Fitting an antibody to a Treponema denticola protein

Our target is a DUF3997 domain-containing protein from Treponema denticola: MSDYLNVSDIPPEVLMYQYDDNFIVAKQKPRRYKEFNYTYNEGYKYSKGLDSEYYWIIKKKEKKNFGPLEYSQFIRLCDEFYVPENLRLN

Our starting binder is an antibody Fv, with a heavy and a light variable domain: VH: QVKLVESGGGVVQPGRSLRLSCEASGFIVSRAEMHWVRQAPGKGLEWVAVILRRRSIKYYADSVKGRFTISRDNSKNTVFMQMDSLRAEDTAVYYCHRMELDEDRLSSYWGQGTLVTVSS VL: DIQMTQSPSTLSASVGDRVTITCRASQFIFDYLAWYQQKPGKAPKLLIYKANNLESGVPSRFSGSGSETHFTLTISSLQPDDVATYYCQEYLDAASTFGQGTKVEIK

Backbone model:
Amino acid sequence: MSDYLNVSDIPPEVLMYQYDDNFIVAKQKPRRYKEFNYTYNEGYKYSKGLDSEYYWIIKKKEKKNFGPLEYSQFIRLCDEFYVPENLRLN
Amino acid sequence: QVKLVESGGGVVQPGRSLRLSCEASGFIVSRAEMHWVRQAPGKGLEWVAVILRRRSIKYYADSVKGRFTISRDNSKNTVFMQMDSLRAEDTAVYYCHRMELDEDRLSSYWGQGTLVTVSS
Amino acid sequence: DIQMTQSPSTLSASVGDRVTITCRASQFIFDYLAWYQQKPGKAPKLLIYKANNLESGVPSRFSGSGSETHFTLTISSLQPDDVATYYCQEYLDAASTFGQGTKVEIK
Repeated sequence: MSDYLNVSDIPPEVLMYQYDDNFIVAKQKPRRYKEFNYTYNEGYKYSKGLDSEYYWIIKKKEKKNFGPLEYSQFIRLCDEFYVPENLRLN
Repeated sequence: QVKLVESGGGVVQPGRSLRLSCEASGFIVSRAEMHWVRQAPGKGLEWVAVILRRRSIKYYADSVKGRFTISRDNSKNTVFMQMDSLRAEDTAVYYCHRMELDEDRLSSYWGQGTLVTVSS
Repeated sequence: DIQMTQSPSTLSASVGDRVTITCRASQFIFDYLAWYQQKPGKAPKLLIYKANNLESGVPSRFSGSGSETHFTLTISSLQPDDVATYYCQEYLDAASTFGQGTKVEIK
């Protein structure tokens, strides 16, 4: 079974992701497809617009996700959550 | 007991350089997120720079980028800020600020500050 | 960069009054907002972290609320010891941002 449970909580398009027992982290490029509707009610959260890439962190055991994040925010939260270095999507 | 002591402030002419030091005790600076925050006389707080604990990643305020460099020396448990090409608007009290983010908690410790005056 | 707009700039109130200070972020910061108190000649002191968590040793008359982009600091009954300047800070970014401050005075 997948160790990245709830990747579906990350809006498409997921460009890459990593995971372990505690975390899923992903890089995402938002898309404006009618059938996905993933940015419909949350467009204001995409601080640099929809042509930029963003990062997401899922804390699997706590069932919390954090995104869309700019890179500097992603690194800050990775530090806060003790996300392992090998998950941090260089 | 966490303690931060800043030093290296003084009066300098525009265009000159200063190096600030923040000597820490009660924790290991290489395992902490360390910031510089400044406050011009009679003005508010302005964040200046940070050095993160992982890979020593650094960020700077736009107003100082290219002129200021944050660093640390783990053997001295000290954070530095090299300030080059100083301008009158850099006149401020400079605080060393330790921030520690741990899940839903924030630890915040400040030094007492060191005054930098840039005047002709 | 995230802009933090704090209001009012100056607030004058009587002892016992309810005082409210607001802070607005230019973009979504979840609840990564802190409030600091600063008295003249002193370093700032943390009051509230993560929008609504009271720091140890801070009087219970202080409280914080808000999330996303709109945040408030409330002093339920202003005391003379509360005369100070108050700052919000977003810390979602490592390159964090302070509000411009609110000076609280007693009438």

The site centres on the target's helical stretch from Y71 to F81, which presents R76 and the hydrophobic L77 among polar and acidic neighbours. The light chain covers part of this helix and the nearby F66 and L69, while the heavy chain reaches from R76 toward K59, E85 and R88. Antibody residues are always marked heavy or light, and all others are the target's. Numbering runs sequentially along each chain rather than by an antibody scheme.

All the structures here, and the effect of every substitution, are computed rather than measured. Each mutant is made from, and compared with, the best design so far, which we call the reference.

Light Y32, in CDR-L1, rests against target L77 and E80 and hydrogen bonds to E80. What should we expect from light Y32G? It is expected to diminish binding greatly. The mutant cannot be placed on the target with confidence, so we have no new contacts to read. Glycine removes both ring and hydroxyl and makes the backbone more flexible, and any of these changes could contribute.

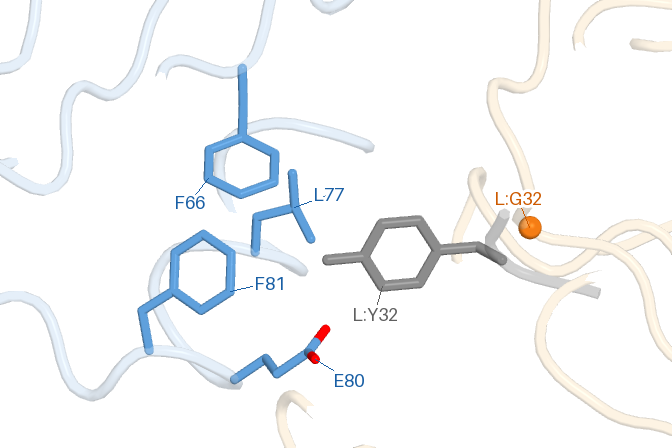
Light Y32G near target F66, L77, E80 and F81, with the old side chain in gray, the new residue in orange and the target's residues in blue. These views use one predicted model apiece and draw its polar contacts as dashes; a bond that most other predictions lack is treated as absent in the text.

In CDR-L3, light D93 hydrogen bonds to target S72 and Q73, lies against Q73 and makes a backbone hydrogen bond to R76, but it also sits near the like charge of E70. After light D93Q, is binding up, down or flat? Down, by prediction. Glutamine keeps the packing and the backbone bond but loses the bonds to S72 and Q73. These seem to be worth more than any relief from repulsion.

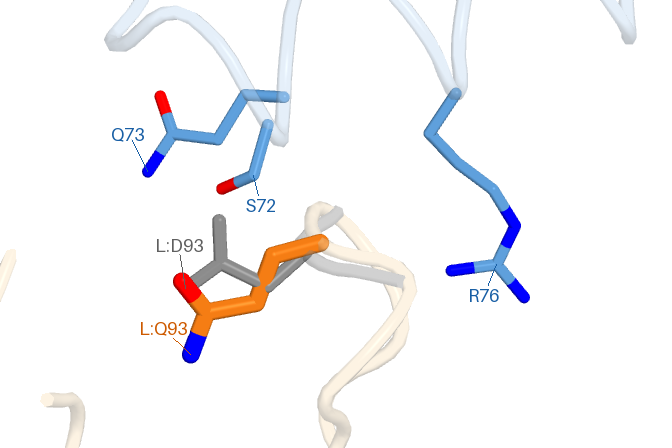
Light D93Q with target S72, Q73 and R76.

Next door, light L92 nestles against target Q73 and L77. True or false: the light L92M mutant binds less tightly than the reference? True, it is predicted to bind far less tightly, and no reliable arrangement of the complex emerges. Methionine is also hydrophobic, but it is longer, unbranched and more flexible, so this spot probably depends on the shape of leucine.

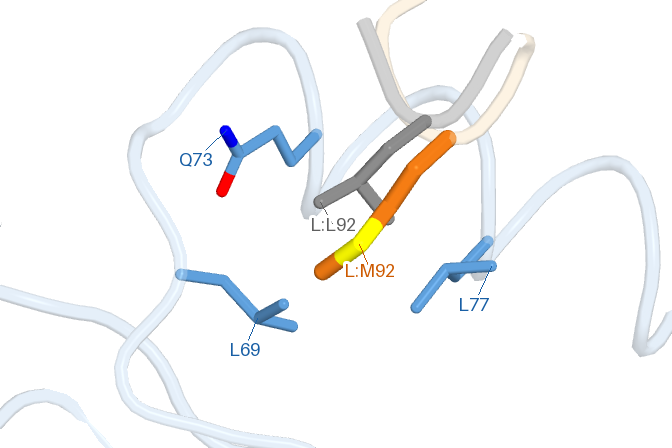
Light L92M with target L69, Q73 and L77.

Heavy Y59, in CDR-H2, leans on target S72. Would heavy Y59G compromise the antibody's hold? Yes, the predicted hold weakens. Glycine makes no lasting contact with the target. The ring presumably supplies useful surface near the start of the helix, and it may also steady the antibody's own backbone.

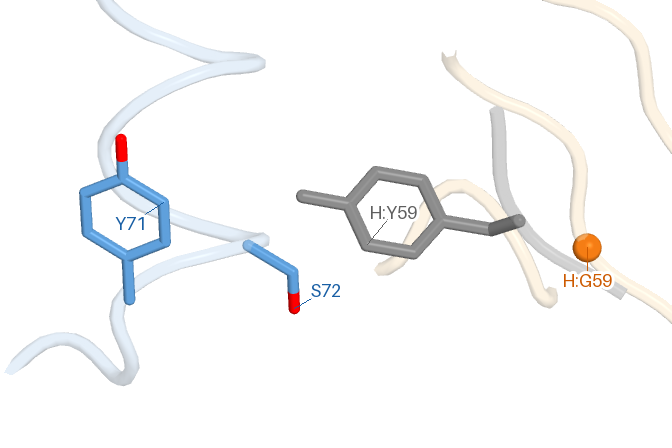
Heavy Y59G beside target Y71 and S72.

Light A94, in CDR-L3, touches target R76. Is light A94E predicted to be the better binder? No, it is predicted to be worse. Glutamate lies against S72 and R76 without forming a salt bridge. Meanwhile heavy Y59 leaves S72, heavy R54 stops packing against D79, and light Q27 loses its hydrogen bond to E70. The larger, charged side chain apparently disturbs the fit without finding a partner for its charge.

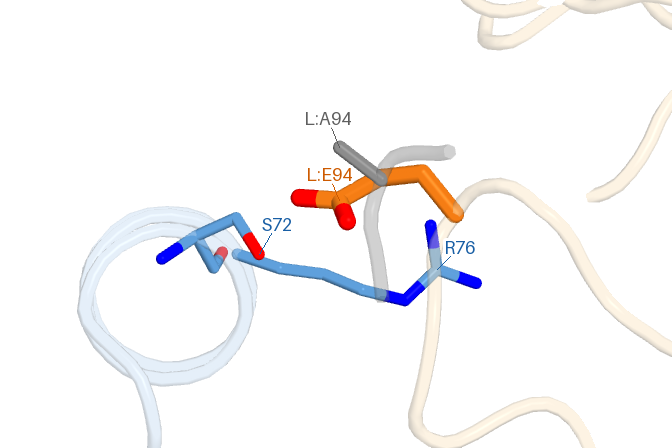
Light A94E with target S72 and R76.

Heavy L52, in CDR-H2, only grazes target I75 and D79. What is the expected effect of heavy L52N on binding? Essentially none is expected, and we keep the reference. Asparagine just brushes D79. Heavy R54 no longer packs against D79 and heavy R55 loses its salt bridge to E85, which suggests that neither contact is decisive.

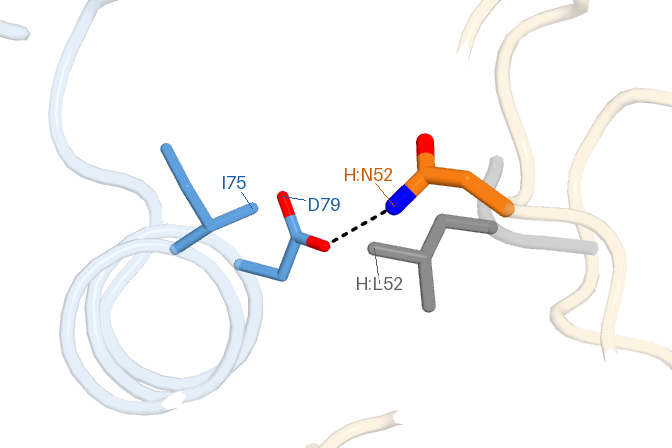
Heavy L52N near target I75 and D79.

Light K50, in CDR-L2, has no consistent contact with the target. Does light K50T send binding up, send it down or leave it flat? Predicted binding goes down. Threonine makes no stable contact either, but the interface shifts. The salt bridges from heavy R54 to D79 and heavy E103 to K59 disappear, as does the bond from light Q27 to E70. Light Y32 meets F66, and target E80 pairs with heavy R53 while coming close to the acidic heavy E33. The lysine may help indirectly, through charge balance, but its own contacts do not explain the result.

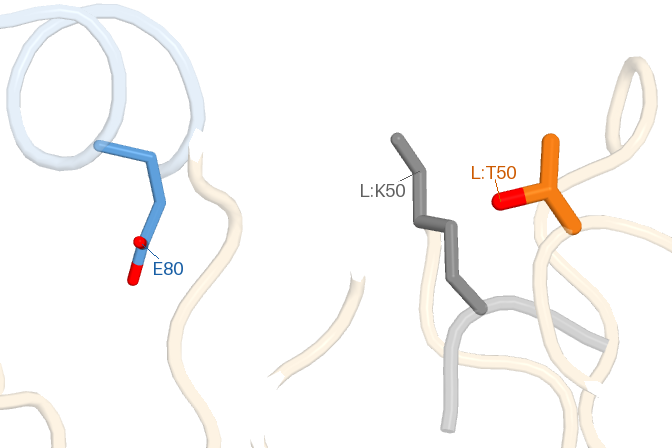
Light K50T with target E80.

Heavy E103, in CDR-H3, forms a salt bridge with target K59 while lying near the negative E62. True or false: heavy E103Q weakens binding? False, it is predicted to bind more tightly, and this mutant becomes the reference. Glutamine hydrogen bonds to K59, and its backbone bonds to the backbone of E80, although heavy R54 stops packing against D79. The likely benefit is that a neutral amide can still engage the lysine without repelling E62.

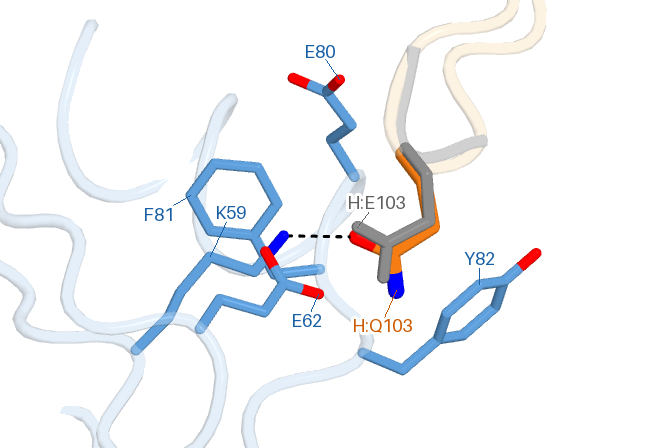
Heavy E103Q among target K59, E62, E80, F81 and Y82.

Return to light Y32, lying on target L77 and E80 and hydrogen bonded to the latter. Would light Y32I loosen the hold? Yes, the modelled hold is much weaker. Isoleucine finds no persistent contact. Light L92 gains a backbone bond to R76 but leaves L77, and both heavy Y59 and light D93 lose their contacts with S72. Hydrophobic bulk alone seems unable to replace the reach and hydrogen bonding of tyrosine.

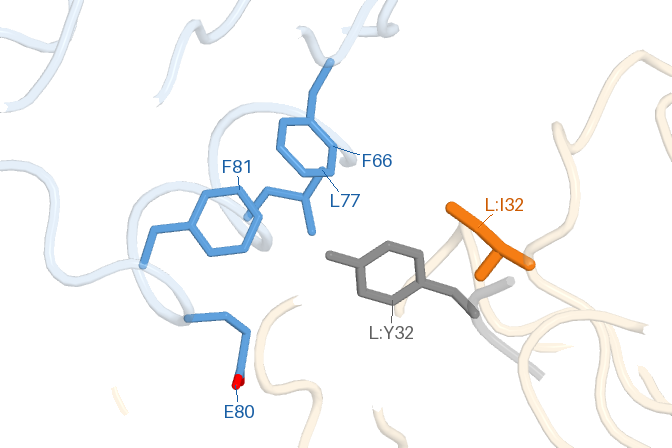
Light Y32I with target F66, L77, E80 and F81.

Suppose that same tyrosine, with its contacts to L77 and E80, gives way to a polar residue. Is light Y32N predicted to bind better than the reference? No, it is predicted to be far worse, and the complex is too uncertain to inspect. Since glycine, isoleucine and asparagine all fare badly, the position probably needs a long aromatic side chain. None of these mutants separates the value of the ring from that of its hydroxyl.

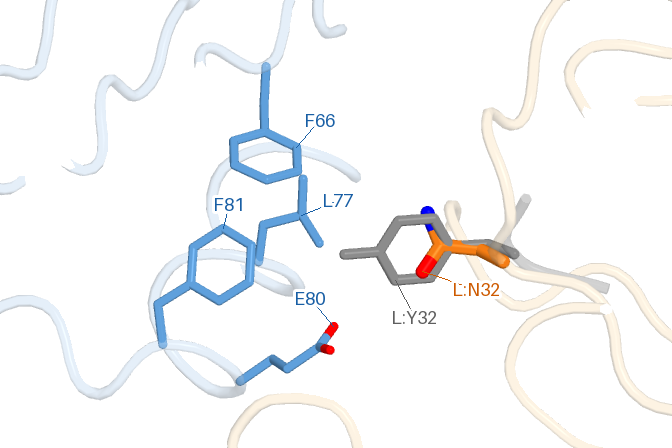
Light Y32N with target F66, L77, E80 and F81.

Also in CDR-L1, light F30 covers target F66, G67 and L69. What would you expect light F30N to do? It is expected to reduce binding sharply, and it yields no trustworthy placement on the target. This patch is largely nonpolar, and a small amide is presumably a poor substitute for a broad ring that shields it from water.

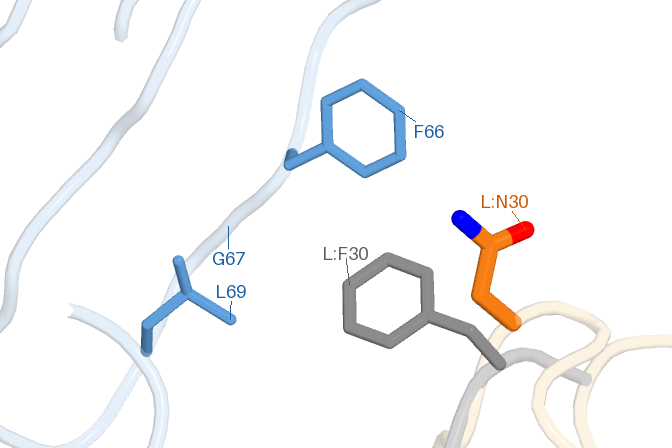
Light F30N beside target F66, G67 and L69.

In the present reference, heavy R54 of CDR-H2 lies against target E85 and forms a salt bridge with it, close to the positive R88. Up, down or flat for heavy R54S? Up, the prediction says, and we carry this substitution forward alongside heavy E103Q. Serine hydrogen bonds to D79 and R88. Turning a repelling neighbour into a partner appears to outweigh the lost salt bridge.

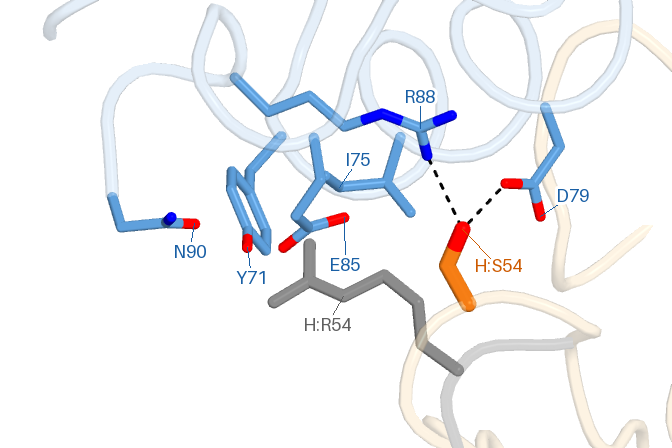
Heavy R54S among target Y71, I75, D79, E85, R88 and N90.

Heavy M99, in CDR-H3, makes only glancing contact with target R76. True or false: heavy M99E binds less tightly than the reference? True, its predicted binding is weaker, even though glutamate forms a salt bridge with R76. That contact does not account for the loss. Because heavy E33 already pairs with R76, another acid may add too little to repay the cost of shedding its water, or methionine may help pack the antibody itself.

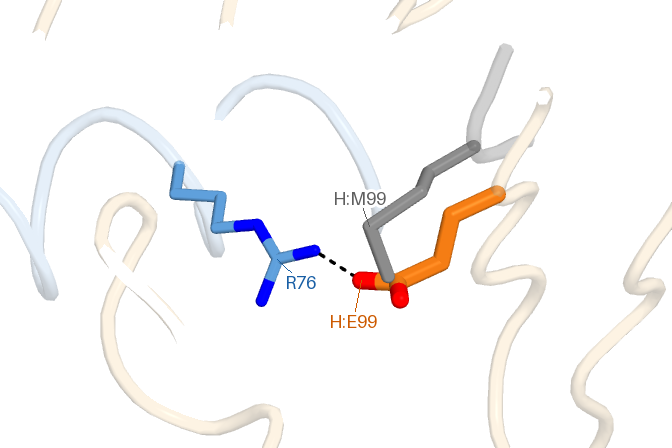
Heavy M99E with target R76.

Light A95, in CDR-L3, has no regular partner on the target. Is light A95R likely to compromise the hold? Unlikely: the hold is predicted to tighten, and this mutant becomes the reference. Arginine forms a salt bridge with E70 and a hydrogen bond to S72. On either side, light A94 gains packing and a backbone-to-backbone bond with S72, and light S96 gains a hydrogen bond to R76. The long, positive side chain seems to reach an acid that alanine cannot, helping the loop settle against the helix.

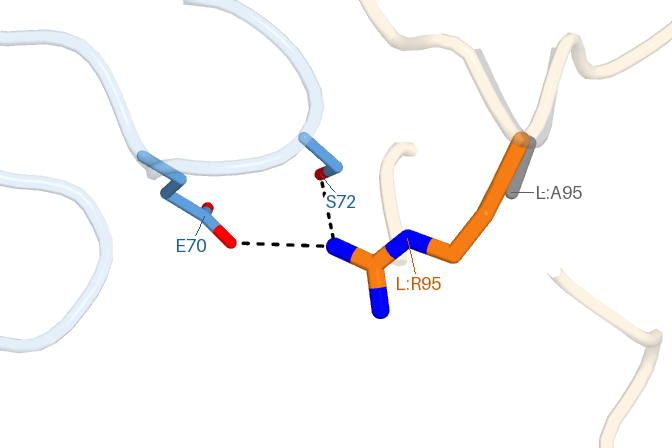
Light A95R with target E70 and S72.

Heavy R55, in CDR-H2, now has a salt bridge to target E85 and a hydrogen bond to N90. Is heavy R55K predicted to make a better binder? No, it is predicted to be comparable, so arginine stays. Lysine merely skims E85, and light S96 loses its bond to R76. These interactions seem to add little, perhaps because water competes well for the same groups.

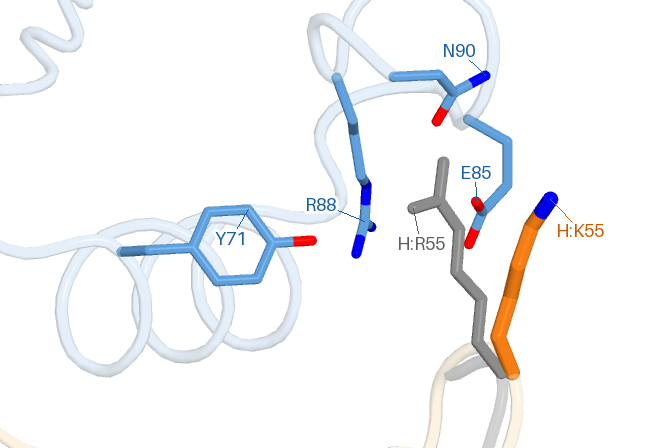
Heavy R55K near target Y71, E85, R88 and N90.

Light N52, in CDR-L2, stands clear of the target. What effect on binding should light N52S have? It is expected to have no appreciable effect, and the reference is unchanged. Serine also stays out of contact, so exchanging these small polar residues probably leaves the interface undisturbed.

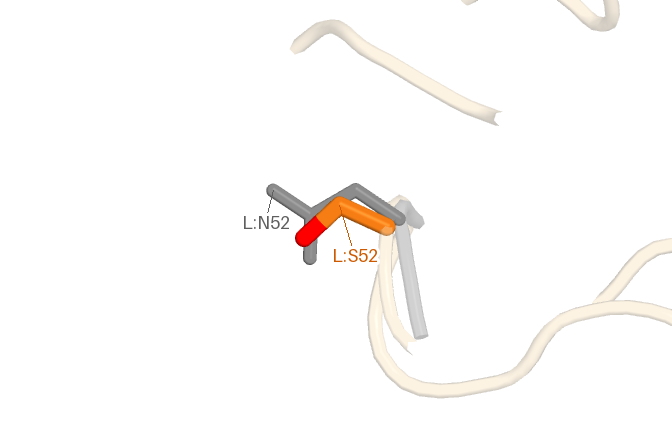
Light N52S, with no target residue near enough to be drawn.

Consider light D93 again, still near target E70, hydrogen bonded to S72 and Q73, and linked by a backbone bond to R76. Does binding rise, fall or stay level with light D93Y? Predicted binding falls steeply. Tyrosine presses against E70 and Q73 and keeps the backbone bond, but the bonds to S72 and Q73 are gone. Elsewhere, heavy L52 meets R76 and heavy R55 bonds to Y71, while heavy H35 loses a hydrogen bond to R76, light Q27 loses one to S47, and heavy R53 leaves Y82. Glutamine gives up the same local bonds, so the short aspartate seems well matched here, and the bulk of tyrosine may do further harm.

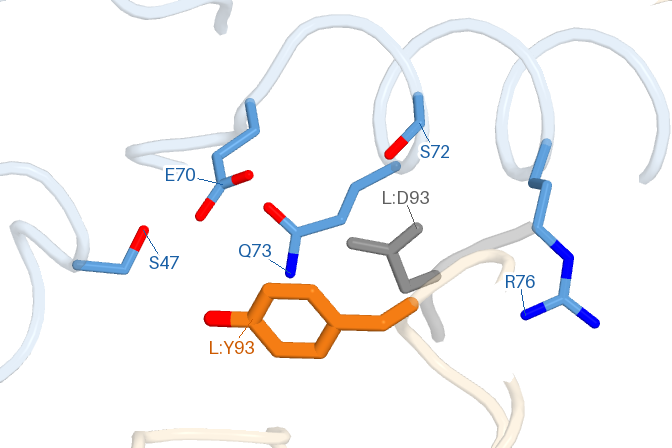
Light D93Y among target S47, E70, S72, Q73 and R76.

The best design overall carries heavy E103Q, heavy R54S and light A95R. It is predicted to bind far better than the starting antibody, and its interface is modelled with confidence.

Its sequence is: VH: QVKLVESGGGVVQPGRSLRLSCEASGFIVSRAEMHWVRQAPGKGLEWVAVILRSRSIKYYADSVKGRFTISRDNSKNTVFMQMDSLRAEDTAVYYCHRMELDQDRLSSYWGQGTLVTVSS VL: DIQMTQSPSTLSASVGDRVTITCRASQFIFDYLAWYQQKPGKAPKLLIYKANNLESGVPSRFSGSGSETHFTLTISSLQPDDVATYYCQEYLDARSTFGQGTKVEIK

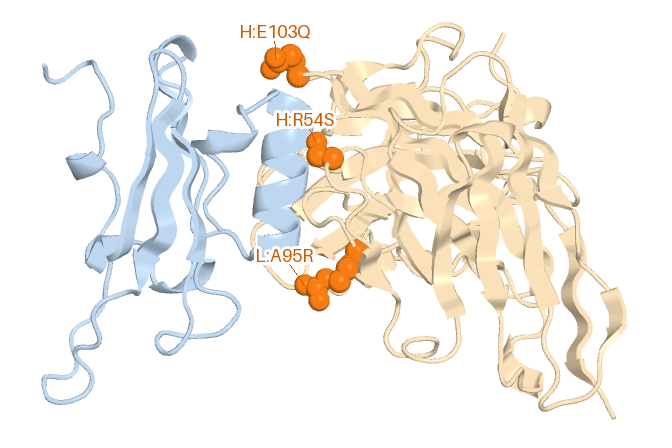
The whole final complex, with the target in pale blue, the binder in pale orange and the side chains that differ from the start as orange spheres.

So what does this target want from a binder? The predictions favor closely fitted light-chain packing: phenylalanine at light 30 over target F66 and L69, tyrosine at light 32 against L77 and E80, and leucine at light 92 against Q73 and L77. Near the start of the helix, they favor a short hydrogen-bonding aspartate at light 93, a long positive side chain at light 95 to reach E70, a small residue at light 94 and the ring of heavy Y59 on S72. Target R76 is surrounded by heavy E33, heavy H35, heavy L101 and the CDR-L3 backbone, although those heavy side chains remain untested.

Where the target sets opposite charges near each other, as with K59 and E62 or E85 and R88, the predictions prefer neutral hydrogen-bonding partners, here heavy Q103 and heavy S54. They tolerate the substitutions tried at heavy 52, heavy 55 and light 52. They argue against trimming the aromatic rings, reshaping light L92, enlarging light D93 or adding acids around R76, and they warn against treating light K50 as dispensable just because it has no direct partner.